The target is the anti-sigma factor antagonist from Thermomonospora.

Target sequence: MRKVLTNEPQLDIATEAAADTNGWVIIRATGELDLATAPRLLEHVTGLTEDHRCPHVVLDLADLGFCDSTGLGTLITLHKRMQAAAGVLVLAGLTGQPLDLLARTGMDRRLALAADVAAATARSA

Starting nanobody (VHH), numbered sequentially rather than by an antibody scheme: QVQLVESGGGLVQAGGTLKLSCAASGSTSSIYVMAWYRQAPGKQRELVASITDDGSTNYADSVKGRFTISKDNAENTLYLRMNSLKPEDTAVYYCKALSLRDGRVSIYWGQGTQVTVSS

All structures and binding effects here are computed, not measured.

## Design 1: Y32R

Y32, in the nanobody's CDR1, rests against Q83 on a target helix. Replacing it with arginine is predicted to impair binding severely, so the starting sequence remains the parent. No reliable complex emerges, which leaves the cause uncertain, but a flexible, charged chain may be a poor substitute for a flat ring here.

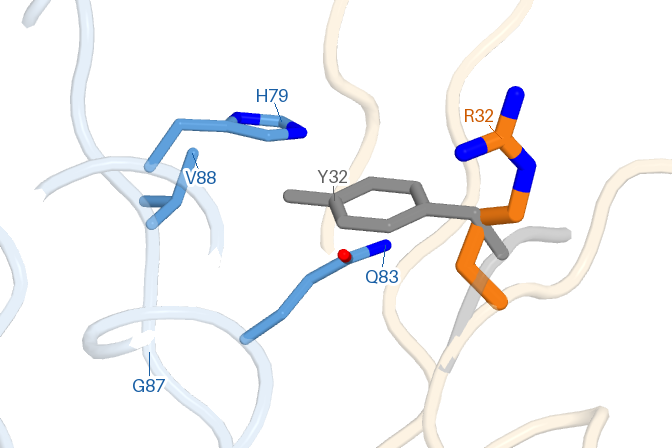
Y32R near target H79, Q83, G87 and V88, with the old side chain in gray, the new one in orange and target residues in blue. In every panel, a dashed line is a polar contact in that particular model; the description keeps to bonds found in a majority of the models.

## Design 2: T52G

T52 in CDR2 also lies against target Q83, and glycine removes its side chain. The modelled interaction gets stronger, and this design becomes the parent.

G52 hardly reaches the target, but binder D53 gains a hydrogen bond to target Q83, while binder V33 and L98 pick up target A86 and V88, respectively. Binder Y37 loses its hydrogen bond to the target A86 backbone. Less bulk, or more backbone freedom, probably lets the surrounding residues settle closer.

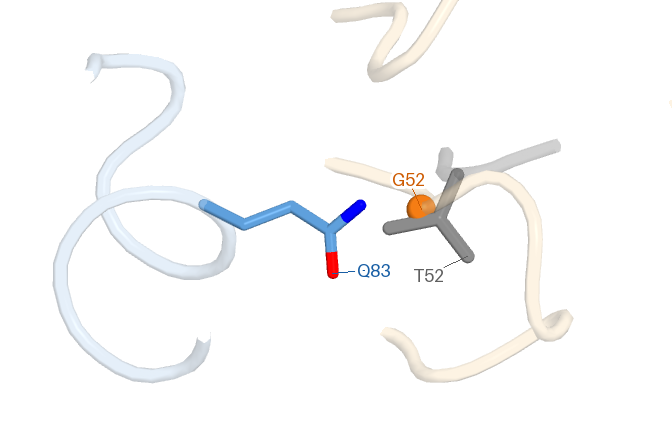
T52G beside target Q83.

## Design 3: S99T and L100F

Both mutations are in CDR3, where S99 has no lasting target contact and L100 touches target A112. The pair ranks better and is carried forward.

T99 still makes no stable contact, whereas F100 spreads across target V90, A112 and L113. Binder Y32 gains a hydrogen bond to target H79, and binder V105 reaches target W24. Binder R104 trades a like-charge encounter with target R123 for a hydrogen bond to its backbone. Better coverage of a hydrophobic patch by the ring is a plausible explanation, though neither mutation is tested alone.

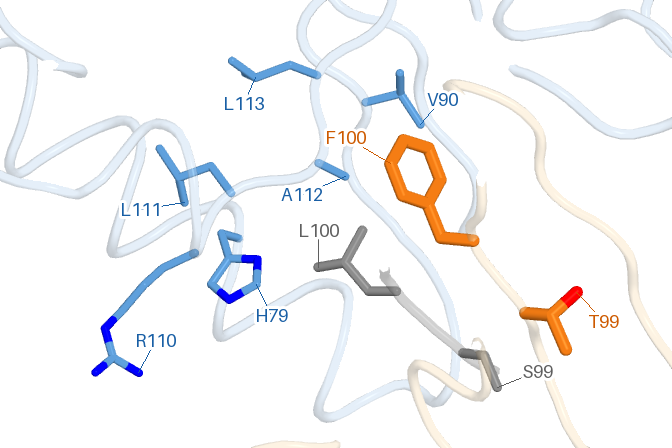
L100F and S99T with target H79, V90 and R110 through L113.

## Design 4: D102A and V105A

In CDR3, D102 has no persistent partner, while V105 sits against target W24 and V88. Changing both to alanine is predicted to strengthen binding, making this the new parent.

A102 remains without a steady contact, and A105 keeps only target W24. Binder R104 gives up its hydrogen bond to the target R123 backbone and leans on target A122. A smaller residue at 105 may help the loop seat itself, but this comparison cannot separate that from removing the charge at 102.

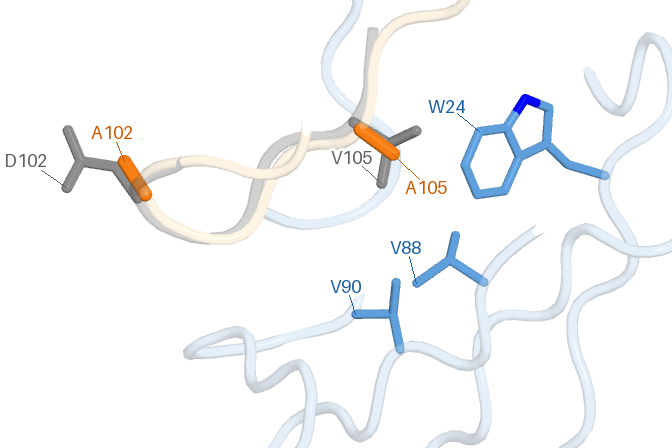
V105A and D102A with target W24, V88 and V90.

## Design 5: D53H and A105V

Histidine replaces the CDR2 aspartate that hydrogen-bonds to target Q83, and valine returns at 105, where alanine touches target W24. The design ranks worse, and neither mutation is kept.

H53 preserves the hydrogen bond, and V105 regains target V88. Binder D54 and S56 also bond to target Q83, but binder Y32 loses both its packing and its backbone hydrogen bond with that residue. The rearrangement could be a poor trade, or the valine could be responsible.

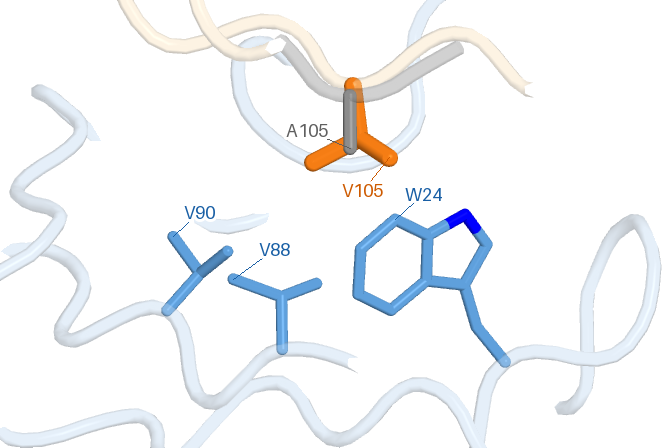
A105V, one of the paired mutations, among target W24, V88 and V90.

## Design 6: S50K

S50 in CDR2 hydrogen-bonds to the backbone of target A84. With lysine here, the modelled interaction gets much weaker, and the parent keeps its serine. The nanobody can no longer be placed with confidence. A site that suits a short hydroxyl side chain close to the helix probably has no room for a long, charged one.

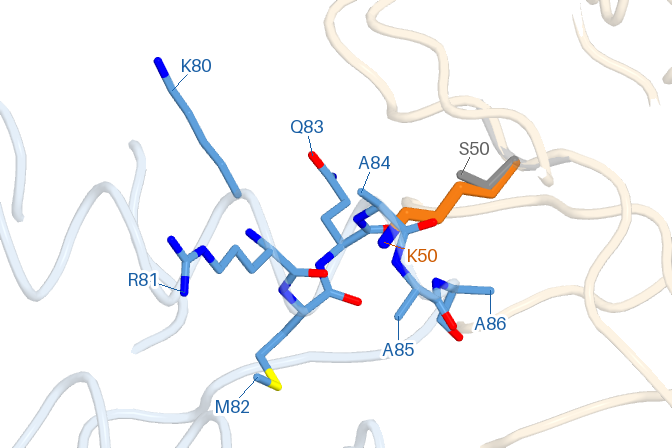
S50K laid onto the parent's pose, with target K80 through A86.

## Design 7: Y32T and K96L

In the parent, Y32 contacts target H79, Q83 and V88 and hydrogen-bonds to the first two. K96 in CDR3 bonds to target H56 and the target A86 backbone. Substituting threonine and leucine ranks far worse, and both are dropped.

There is no dependable binding geometry to inspect. Threonine lacks the ring's reach and leucine's side chain cannot donate hydrogen bonds, so either loss could account for the result.

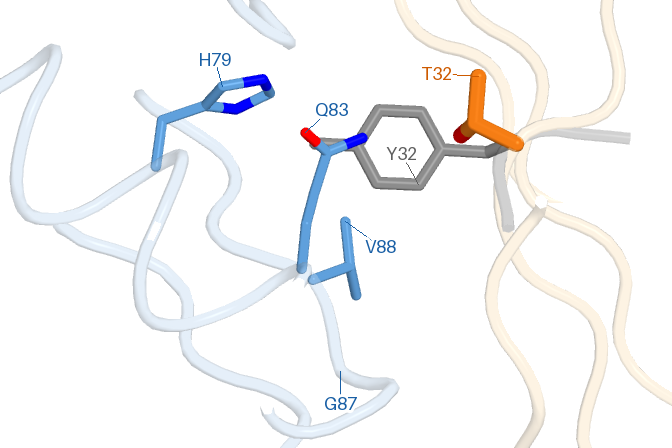
Y32T with target H79, Q83, G87 and V88.

## Design 8: A105V

This time the only change is valine for A105, the CDR3 residue against target W24. It is predicted to weaken binding, so alanine stays.

V105 again adds target V88, but binder K96 loses its hydrogen bond to target H56 and binder R104 leaves target A122. The extra bulk seems to gain a local contact at the expense of the rest of CDR3. This isolates a preference for alanine over valine, and suggests that position 105 contributes to the outcomes of designs 4 and 5.

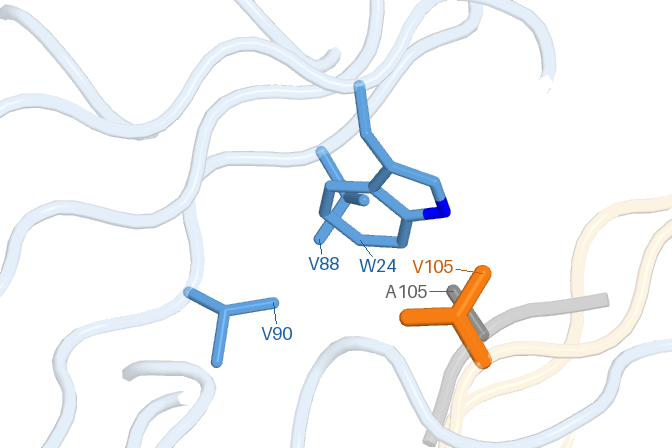
A105V on its own, with target W24, V88 and V90.

## Design 9: G52S and R104P

G52 in CDR2 only grazes target Q83, and R104 in CDR3 rests on target A122. Serine and proline at these positions make the modelled interaction far weaker, leaving the parent unchanged.

S52 now presses against target Q83, while P104 skims target L113, A114, A119 and A120. Binder F100 shifts from target V90 to L111, binder A105 gains target V88, and binder Y32 loses its hydrogen bond to target H79. Proline may distort CDR3, and serine may bring back the crowding suspected with threonine. Their shares cannot be separated.

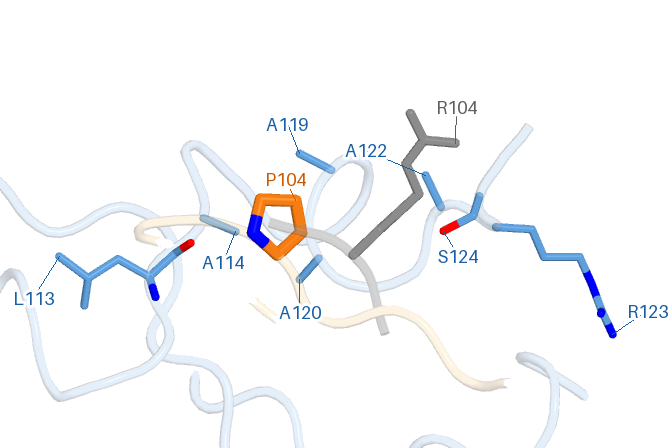
R104P with target L113, A114, A119, A120 and A122 through S124.

## Design 10: Y32E and D54K

Glutamate replaces the CDR1 ring that spans target H79, Q83 and V88, and lysine reverses the charge of D54, a CDR2 residue at the fringe of target Q83. Together they are predicted to impair binding greatly and are discarded.

No trustworthy pose results. Arginine, threonine and glutamate at 32 have now all accompanied this behavior, which points toward losing tyrosine as a cause, although D54K may add to it.

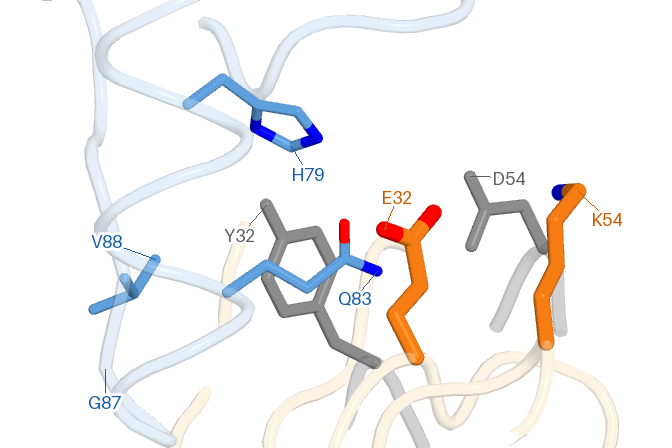
Y32E and D54K with target H79, Q83, G87 and V88.

## Design 11: D53N and N58I

Both CDR2 residues hydrogen-bond to the target helix: D53 to target Q83, and N58 to the backbone of target A84, which it also lies against. This design ranks much worse and is set aside.

I58 retains the packing, but its side chain cannot form the hydrogen bond. N53 scarcely meets target Q83, and binder Y32 loses its backbone hydrogen bond there. The likely cost is a thinner polar network along the helix, even though one substitution looks conservative.

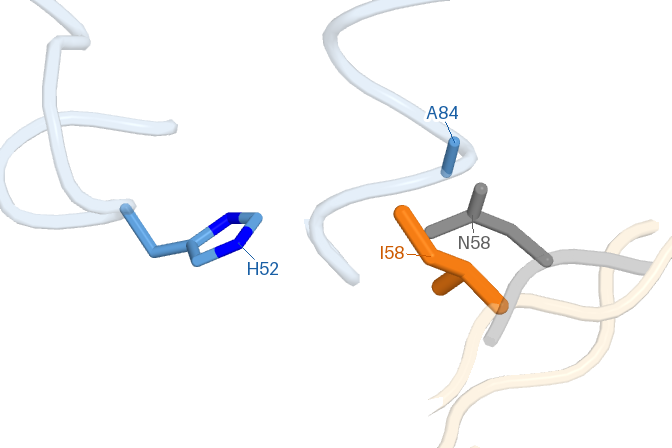
N58I with target H52 and A84.

## Design 12: F100I and G103E

In CDR3, F100 covers target V90 and A112, while G103 passes lightly over target V90, L113, A114, A119 and A120. The double mutation is predicted to weaken binding sharply and is not retained.

I100 touches target V88 instead of the ring's former partners. E103 meets target A114 and bonds to the target A115 backbone, while binder K96 loses its bond to target H56. The loop appears to be displaced, perhaps by losing the ring, by adding a charged group over a nonpolar surface, or both.

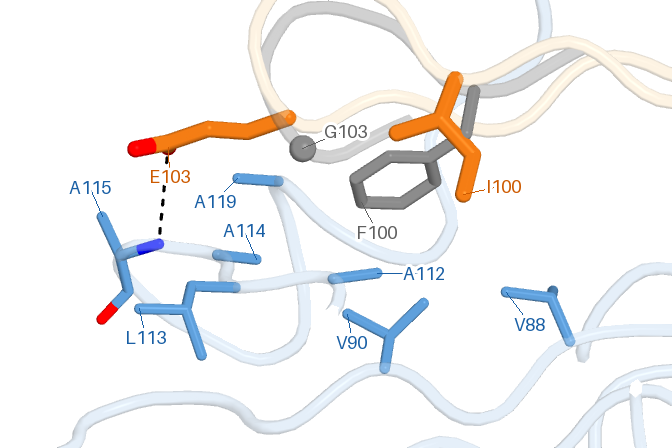
G103E and F100I with target V88, V90, A112 through A115 and A119.

## Design 13: G103F

Here G103 alone changes, putting a large hydrophobic group where the loop brushes the target around L113 and A114. The modelled interaction gets much weaker, so glycine remains.

F103 lies against target L113 and A114 with no evident losses elsewhere, so the contacts do not explain the drop. Since both glutamate and phenylalanine appear in poorly ranked designs, the loop may need glycine's small size or unusual backbone angles.

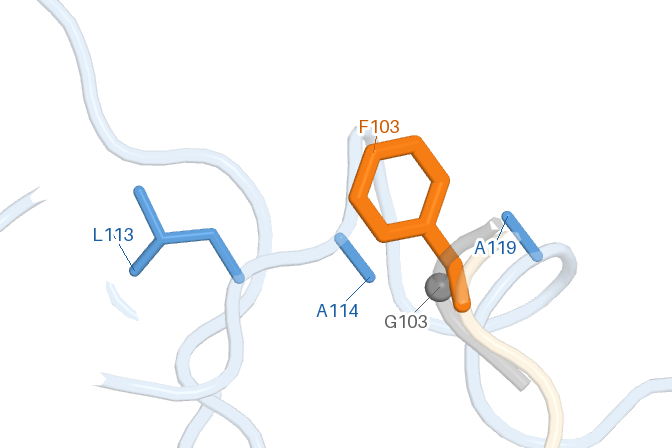
G103F with target L113, A114 and A119.

## Design 14: Y32S and L98F

Serine removes the Y32 ring from target H79, Q83 and V88, while phenylalanine enlarges L98, which sits on target G87 and V88 from CDR3. The result ranks far worse than the parent, which stays in place.

S32 hydrogen-bonds to target Q83, and F98 extends to target H56. Binder L47 adds target A86, and binder S50 and D53 add backbone-mediated bonds to target Q83. These gains apparently cannot replace the tyrosine's packing, though F98 could carry its own cost.

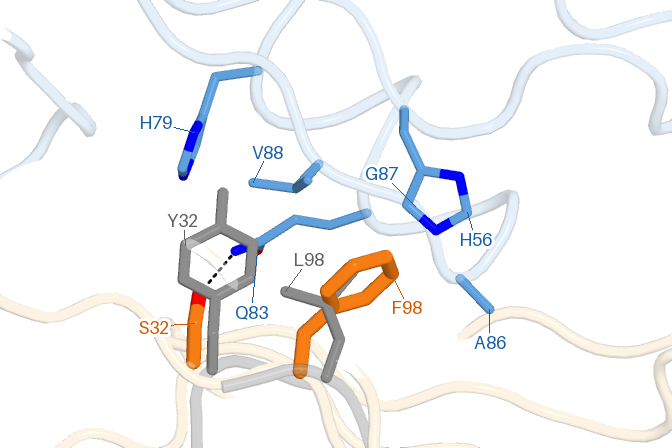
L98F and Y32S with target H56, H79, Q83 and A86 through V88.

## Design 15: V33I and N58L

V33 in CDR1 fits against target Q83 and A86, and N58 in CDR2 bonds to the target A84 backbone. Isoleucine and leucine here are predicted to impair binding heavily, and neither goes forward.

The complex is too uncertain to read contacts from. Leucine, like isoleucine in design 11, removes the hydrogen-bonding amide at 58, and the larger residue at 33 may crowd the end of the helix.

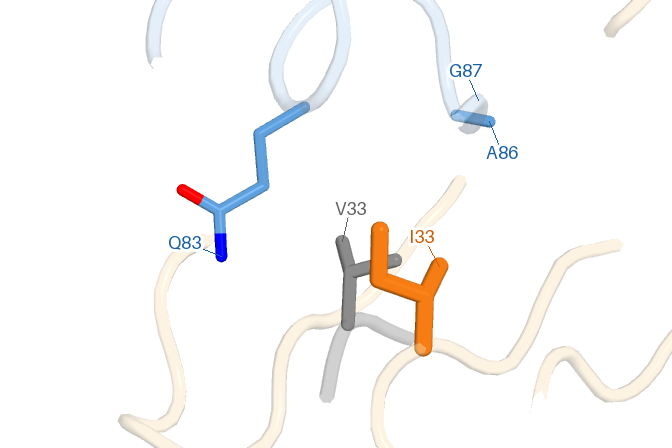
V33I with target Q83, A86 and G87.

## Design 16: S106D

S106 in CDR3 makes only glancing contact with target S124. Aspartate leaves the modelled interaction essentially unchanged, and the parent is retained. D106 is just as peripheral, although binder R104 gains a hydrogen bond to target S124. This position probably lies too near the rim for the added charge to matter much.

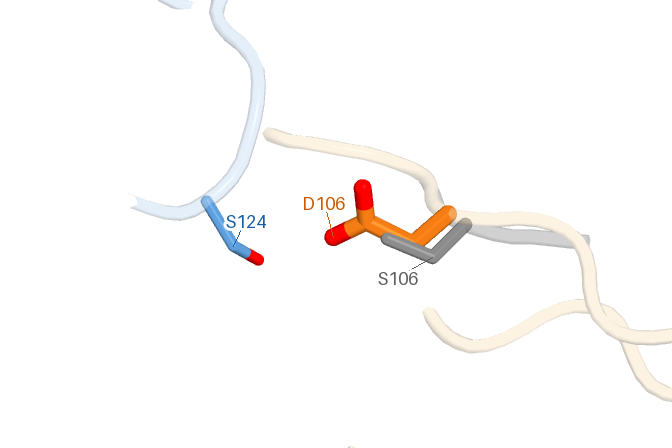
S106D beside target S124.

## Design 17: F100W and R104K

Both CDR3 mutations preserve side-chain class: a larger aromatic for F100, which covers target V90 and A112, and another cation for R104, which touches target A122. The design ranks much worse and is not adopted.

W100 keeps those partners and adds target L113, while K104 only brushes target A119, A122, R123 and S124. Lysine may lack the packing surface of arginine's flat guanidinium group, or tryptophan may fit awkwardly. Neither is isolated.

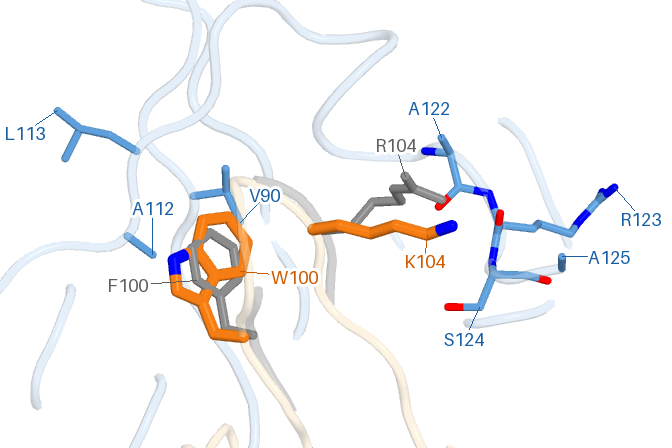
F100W and R104K with target V90, A112, L113 and A122 through A125.

## What the predictions favor

The best overall is design 4, which carries T52G, S99T, L100F, D102A and V105A and ranks far better than the starting nanobody.

Final sequence: QVQLVESGGGLVQAGGTLKLSCAASGSTSSIYVMAWYRQAPGKQRELVASIGDDGSTNYADSVKGRFTISKDNAENTLYLRMNSLKPEDTAVYYCKALTFRAGRASIYWGQGTQVTVSS

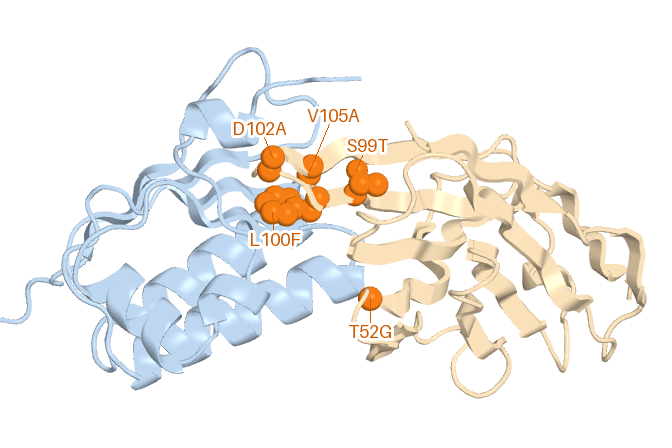
The final complex, with the target in pale blue, the binder in pale orange and side chains that differ from the start as orange spheres.

Along the target's H79 to A86 stretch, the predictions favor tyrosine at binder position 32, next to V33, with short polar side chains supplying hydrogen bonds: S50, D53 and N58. Glycine at 52 appears to give this group room. Binder framework residues Y37 and L47 add packing, and binder Q44 bonds to target R53.

In CDR3, the favored arrangement has K96 bridging target H56 and the target A86 backbone, L98 on target G87 and V88, and F100 on target V90 and A112. Binder R104 and I107 rest on target A122 and H56, while binder G103 and A105 stay small. The evidence is most direct at binder positions 32, 50, 52, 103 and 105, where single mutations change the ranking. The other preferences rest on paired mutations or modelled contacts alone.

The predictions argue against removing the binder's Y32 ring, enlarging its small residues at 50, 52, 103 and 105, or replacing its hydrogen-bonding side chains at 58 and 96 with hydrophobic ones. Extra contacts alone are a poor guide, since several designs add them and still rank worse.